An arginine projects from a loop of the target, a MaoC-like domain-containing protein, just beyond the strand that pairs with an 86-residue minibinder. All structures and outcomes described here are computed, and none has been confirmed by experiment.

Target sequence: MTAPMPTRTDGLWLDDLFVGRTFTSGEVELTATTIIEFASQYDPQPFHLDADAAQGTFFDGLVASGWHTAALTMRLYTDAFPLATGIIGGGVDVTWPSPAVAGDILHLEGAVEEITLSRSRPDRATVVASHQTINQHGEIRQKTTSRLLAWKRPD

Starting binder sequence: GPIERQENLEFTFLDESSGELVLVKATLTTTRDAKGRKVYTLDAITEKGNSHTVVFKLDDDDGDDDADAQFALDYFIELLKSLAAQ

Computed backbone of the complex, before any changes:
């Protein structure tokens, strides 16, 4: 089988990956406005919608939906880990060690944890990658482990 | 896990950036993970002193140890070529 058509010029192929390879993104800023806009569409809970309504709740202040943090993480991931065929995953494990807040400036740091080759599909492999989404103060807002497909560079 | 197989190898590849053949001395070690998949570790050093340790797992082992090892080795050689081109 041949690799799918690349989506990235000068992207990474399986031939460029090894266990322990690291990757890092640029930054994205999280604002109260974007927190509320995301939550109004996708996760309309008081502590994601309105700082006054959030007081006295579990979070006791306006915090981003974990799913908003996950969406921002995906944006940072495409920047940090430019696979030639795109980030095509079969599953993710996500945890939120702390909620993201307005004023956070987020970036992603990650590494390749595991590469599993296949004799039946020798043109591709399953790659396990882990990464953390971190604010400017070193606070970890999301930990992710993902299973990706990566293809050998076509001839 | 315990070592099932270990081989000392020598091979060359063409470094396309320099046009030179690069001699590699390596040890290919076979173990298994907790799920029973073969794990291949290649510890390689080039004649110029560059060293690499690379690890892969194999998920569809068919019991032909020589064929599986060659599959992994072919893959390691292509990886080394790609790293040399960067």

That arginine, target Arg119, meets binder Asp60, Asp62 and Asp68. The binder's fourth strand and the following loop form backbone hydrogen bonds with target Ile115 and Leu117, while its helix extends toward target Asp15, Asp16 and Phe18. Every mutation is made in the incumbent, the best binder so far.

The mutation p.Tyr75Asp replaces a helix tyrosine that lies against target Leu14 and Leu117. Predicted binding is far weaker. The binder can no longer be placed reliably, probably because a short, charged side chain suits these leucines poorly.

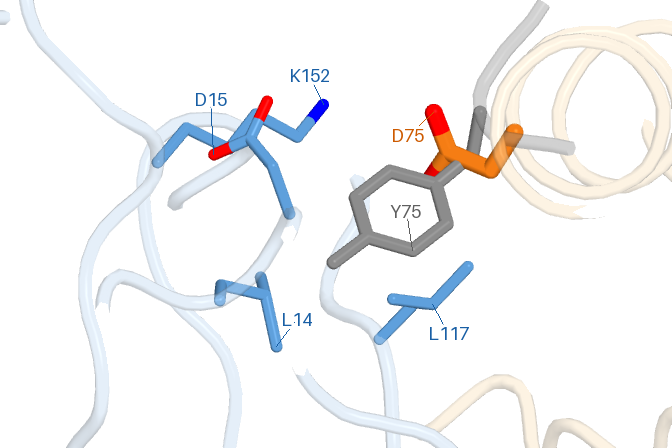
Binder p.Tyr75Asp near target Leu14, Asp15, Leu117 and Lys152, with the old side chain gray, the new one orange and target residues blue. In every panel, a dashed line is a polar contact in that particular model; the description keeps to bonds found in a majority of the models.

In p.Leu79Phe, a helix leucine touching target Phe18 becomes aromatic. Computed binding is essentially unchanged, and the incumbent stays. The ring also meets Phe18, but binder Leu83 loses its contact there, suggesting an even exchange.

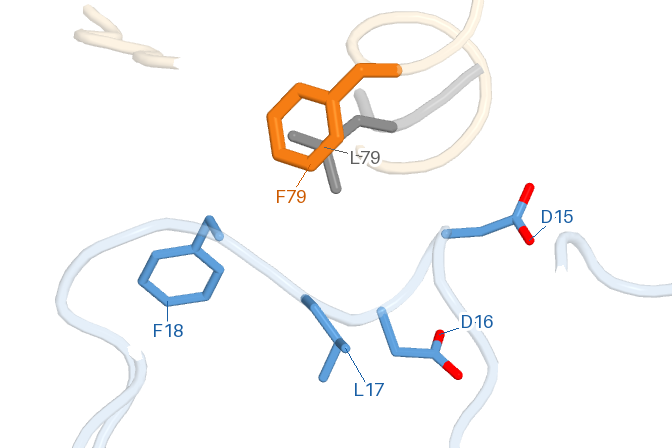
Binder p.Leu79Phe beside target Asp15, Asp16, Leu17 and Phe18.

With p.Asp68Tyr, the helix gives up its salt bridge to target Arg119. The modelled interaction gets weaker. No dependable arrangement emerges; lost charge, added bulk or both may be responsible.

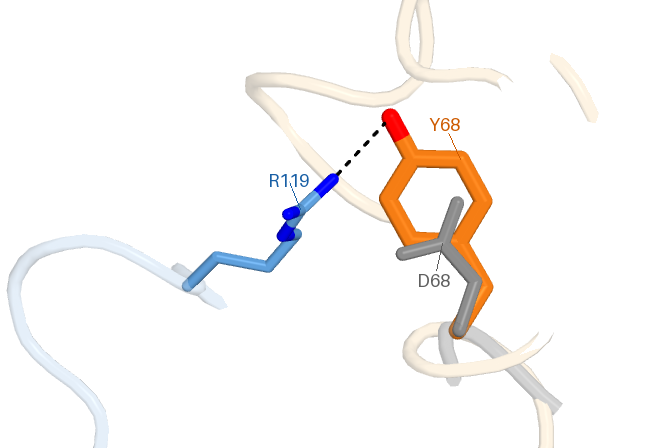
Binder p.Asp68Tyr with target Arg119.

On the fourth strand, p.Leu58Gln alters a leucine resting against target Leu117 and Arg119. The modelled interface deteriorates sharply. The binder's placement becomes uncertain, plausibly because a polar amide is a poor partner for leucine and the arginine's hydrocarbon stem.

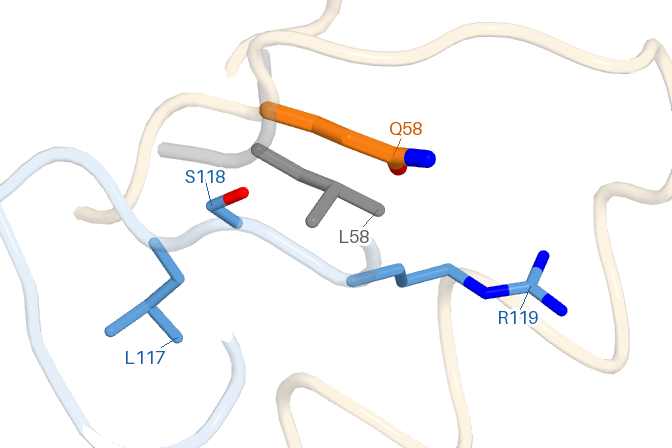
Binder p.Leu58Gln near target Leu117, Ser118 and Arg119.

The mutation p.Phe56Ala removes a ring on the same strand that contacts target Ile115 and Leu117. This design is a far better predicted binder and becomes the incumbent. Alanine still touches Leu117, while binder Tyr75 gains contact with target Ile115 and a hydrogen bond to the backbone of target Leu17. Binder Glu78 also settles against target Asp15. The ring may have kept the helix from seating closely.

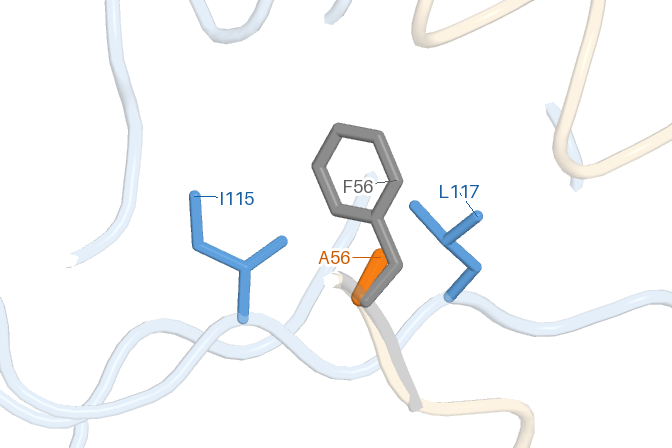
Binder p.Phe56Ala beside target Ile115 and Leu117.

In p.Ser82Tyr, a large residue replaces a helix serine hydrogen-bonded to target Asp16. Computed binding goes down. Tyrosine leans on Asp16 and bonds to target Arg21 instead, which apparently does not make up for the serine's compact fit.

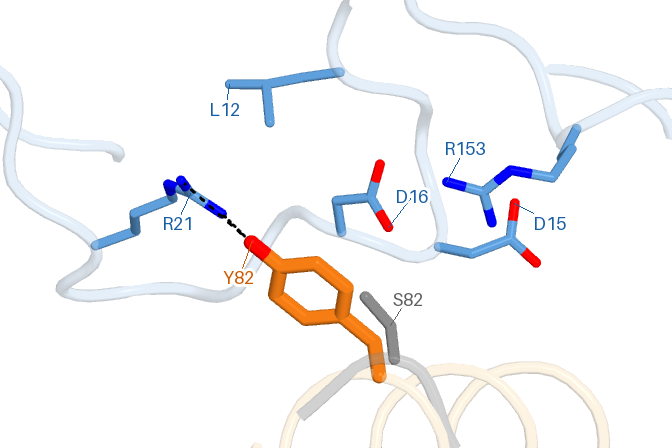
Binder p.Ser82Tyr among target Leu12, Asp15, Asp16, Arg21 and Arg153.

The design p.Val54Tyr/p.Lys57Tyr changes the fourth strand. Binder Val54 grazes target Phe18, while binder Lys57 lies across target Glu114 and Thr116, forming a salt bridge with the former. The modelled interface improves, and both mutations are carried forward. Tyr54 now rests on Phe18, Tyr57 keeps the packing and backbone pairing without the salt bridge, and binder Arg37 picks up a hydrogen bond to Thr116. Broader aromatic packing may help, but neither mutation can be credited alone.

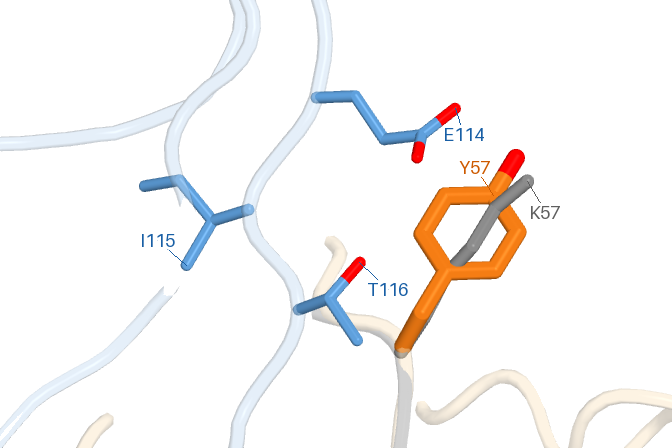
Binder p.Lys57Tyr with target Glu114, Ile115 and Thr116.

The mutation p.Ser82Ala removes the hydroxyl from the serine bonded to target Asp16. Predicted binding is weaker. Alanine only brushes target Asp15 and Asp16, and binder Glu78 no longer lies against Asp15. Together with the tyrosine result, this suggests that a small polar residue suits the position.

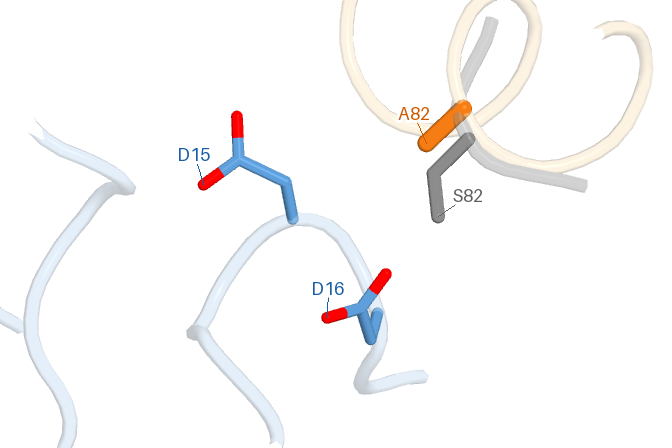
Binder p.Ser82Ala near target Asp15 and Asp16.

In p.Glu78Pro, proline replaces a helix glutamate close to the likewise negative target Asp15. The modelled interaction gets stronger, making this the incumbent. Proline contacts Asp15, and binder His52 reaches target Phe18, although binder Ser82 loses its hydrogen bond and binder Leu83 leaves Phe18. Relief of charge repulsion is a likely reason, though proline may also reshape the helix.

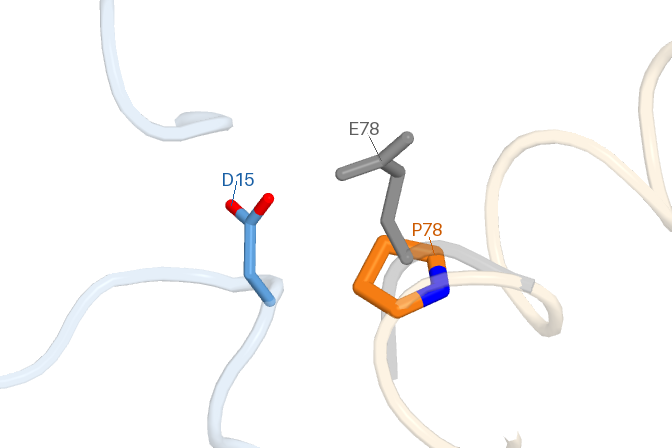
Binder p.Glu78Pro beside target Asp15.

With p.Ala67Glu, an acid enters a helix position that only skims target Arg119. Computed binding holds level, so alanine stays. Glutamate scarcely engages the arginine either, suggesting that a nearby opposite charge is not enough.

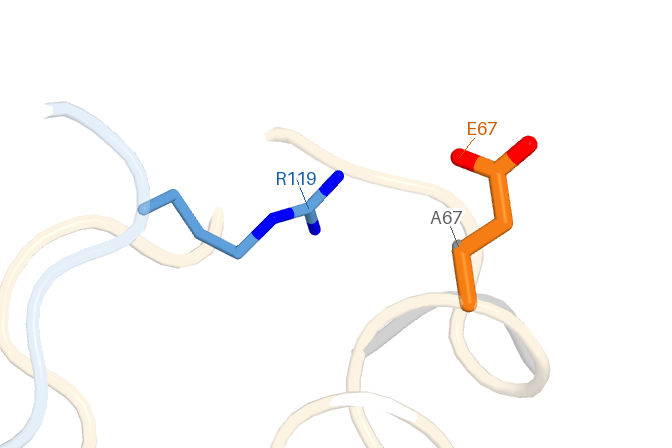
Binder p.Ala67Glu with target Arg119.

On the third strand, p.Arg37Lys replaces an arginine that forms a salt bridge with target Glu114 and a hydrogen bond with target Thr116. Predicted binding is about the same, and the incumbent stands. Lysine makes no lasting contact, so those bonds appear to contribute little.

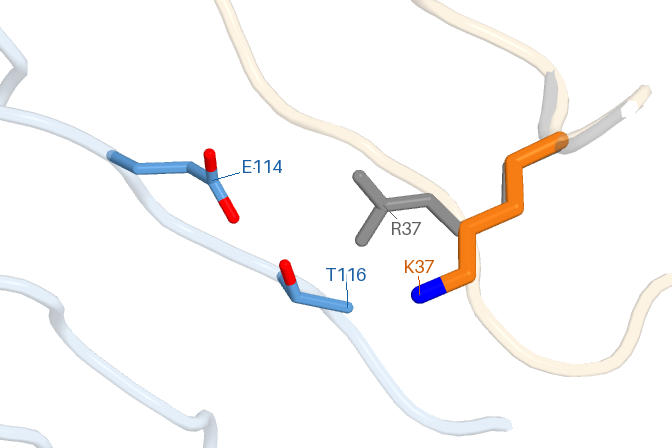
Binder p.Arg37Lys near target Glu114 and Thr116.

The mutation p.Arg37Val swaps that same partner of target Glu114 and Thr116 for a short, uncharged residue. The modelled interaction is neither stronger nor weaker, and arginine is retained. Valine has no persistent target contact, while binder Ala56 gains one with target Ile115. Position 37 again seems peripheral.

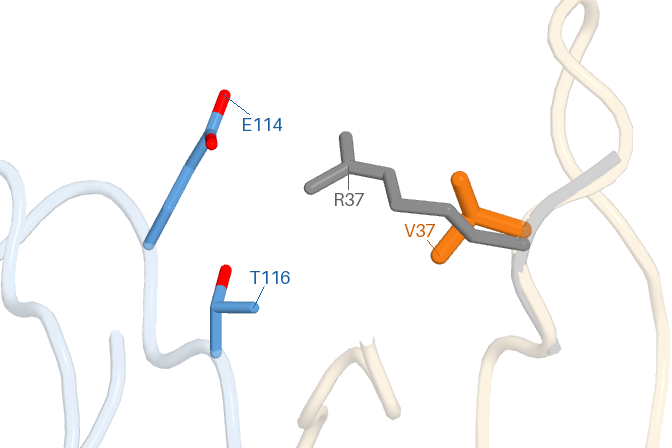
Binder p.Arg37Val near target Glu114 and Thr116.

The design p.His52Trp/p.Asp62Leu alters a strand histidine touching target Phe18 and a loop aspartate salt-bridged to target Arg119. Computed binding hardly moves, and neither mutation is kept. Tryptophan spans target Phe18 and Gly20, and leucine lies along Arg119. Binder Leu58 gains contact with target Ser118, while binder Phe71 loses target Leu117. These gains and losses may cancel.

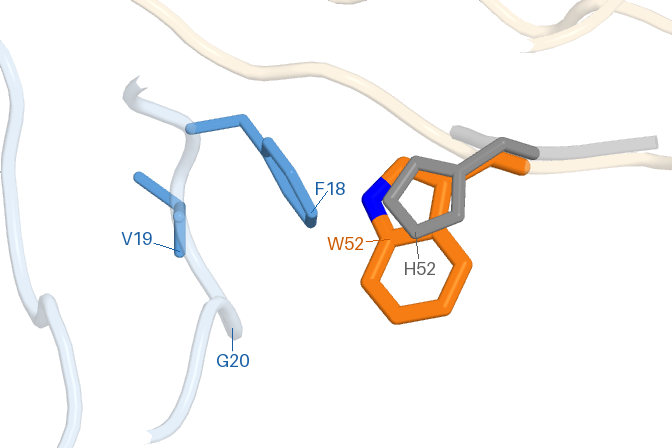
Binder p.His52Trp beside target Phe18, Val19 and Gly20.

In p.Asp59Asn/p.Tyr75Glu, the original loop aspartate touches target Thr116 and pairs through its backbone with target Leu117. The tyrosine covers target Leu14, Ile115 and Leu117 and bonds to the backbone of target Leu17. The result is a far poorer predicted binder. Asn59 preserves the aspartate's contacts, whereas Glu75 keeps only Leu117 and adds a salt bridge to target Lys152. Lost aromatic packing would fit the earlier aspartate result at position 75, although Asn59 may contribute.

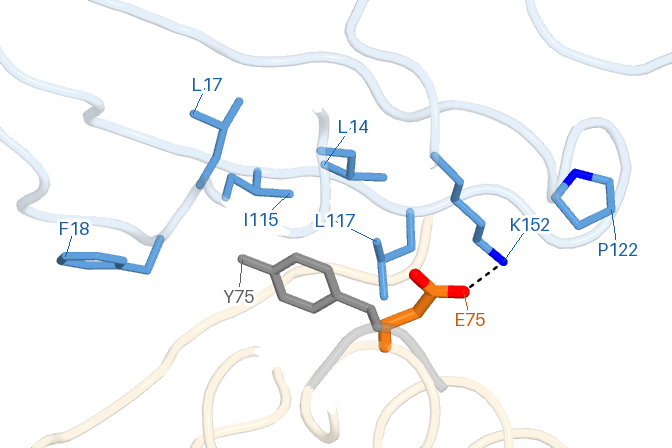
Binder p.Tyr75Glu among target Leu14, Leu17, Phe18, Ile115, Leu117, Pro122 and Lys152.

The design p.Ala56Val/p.Asp68Asn enlarges the alanine against target Leu117 and neutralizes the helix partner of target Arg119. The modelled interface fares about equally, leaving the incumbent in place. Valine adds contact with target Ile115, asparagine hydrogen-bonds to Arg119, and binder Arg37 loses its bond to target Thr116. Unless the mutations offset each other, position 56 tolerates modest growth and position 68 can manage without a charge.

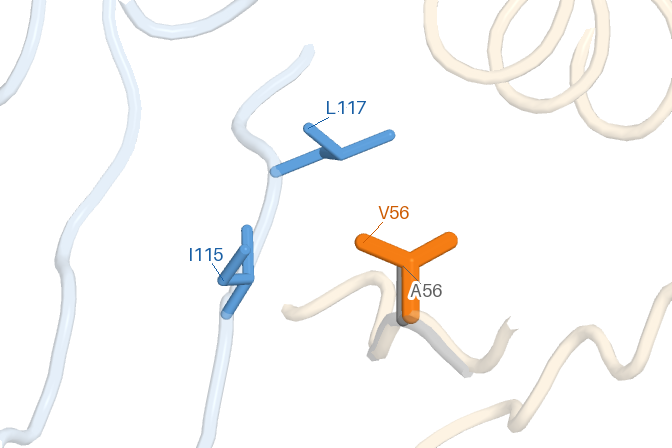
Binder p.Ala56Val with target Ile115 and Leu117.

With p.Ala56Asp/p.Tyr57Lys, charged residues replace the alanine touching target Leu117 and the tyrosine lying over target Glu114 and Thr116. Computed binding goes down steeply. Asp56 still meets Leu117, and Lys57 keeps the backbone pairing and restores the salt bridge to Glu114. A carboxylate in nonpolar surroundings is a plausible cost, but its effect cannot be separated from losing the tyrosine.

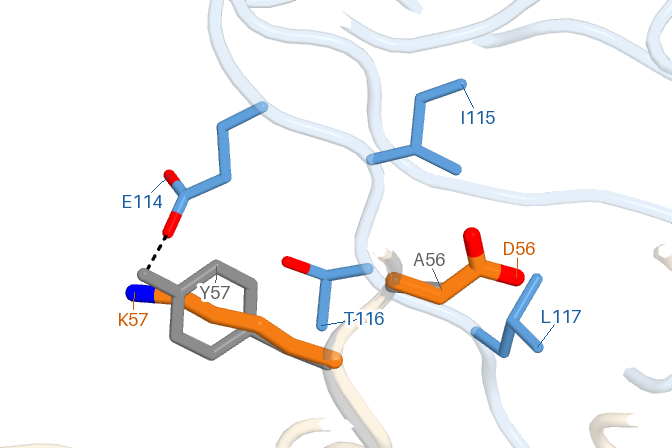
Binder p.Ala56Asp/p.Tyr57Lys beside target Glu114, Ile115, Thr116 and Leu117.

The best design overall carries p.Val54Tyr/p.Phe56Ala/p.Lys57Tyr/p.Glu78Pro. Its interface is modelled with confidence, and its predicted binding is far stronger than that of the starting binder.

Final binder sequence: GPIERQENLEFTFLDESSGELVLVKATLTTTRDAKGRKVYTLDAITEKGNSHTYVAYLDDDDGDDDADAQFALDYFIPLLKSLAAQ

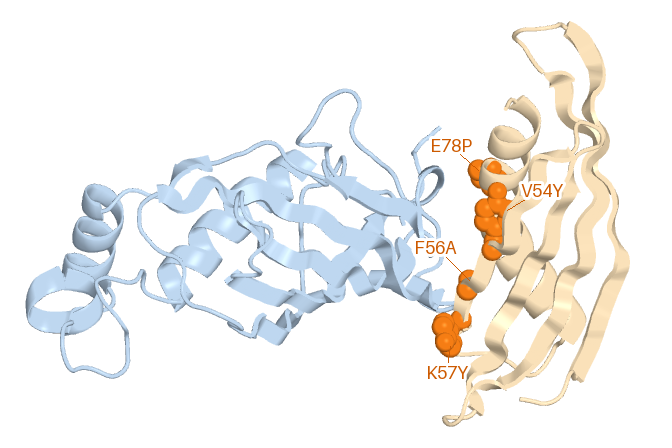
The whole final complex, with the target pale blue, the binder pale orange and side chains that differ from the start as orange spheres.

The predictions favor a binder that pairs its backbone at positions 57 and 59 with the target strand and surrounds target Leu117 with nonpolar surface: leucine at 58, tyrosine at 75 and a small residue at 56. Target Arg119 is best met by a compact acidic or polar residue at binder position 68, alongside binder Asp60 and Phe71, whose contributions are untested. Binder tyrosines at 54 and 57 are favored as a pair, as are serine at 82 and proline rather than glutamate at 78, opposite target Asp15. Binder positions 37, 67 and 79 accept the substitutions tried without gain. The predictions argue against a large ring at 56, 68 or 82, a polar residue at 58, and an acid at 75 or, less certainly, at 56.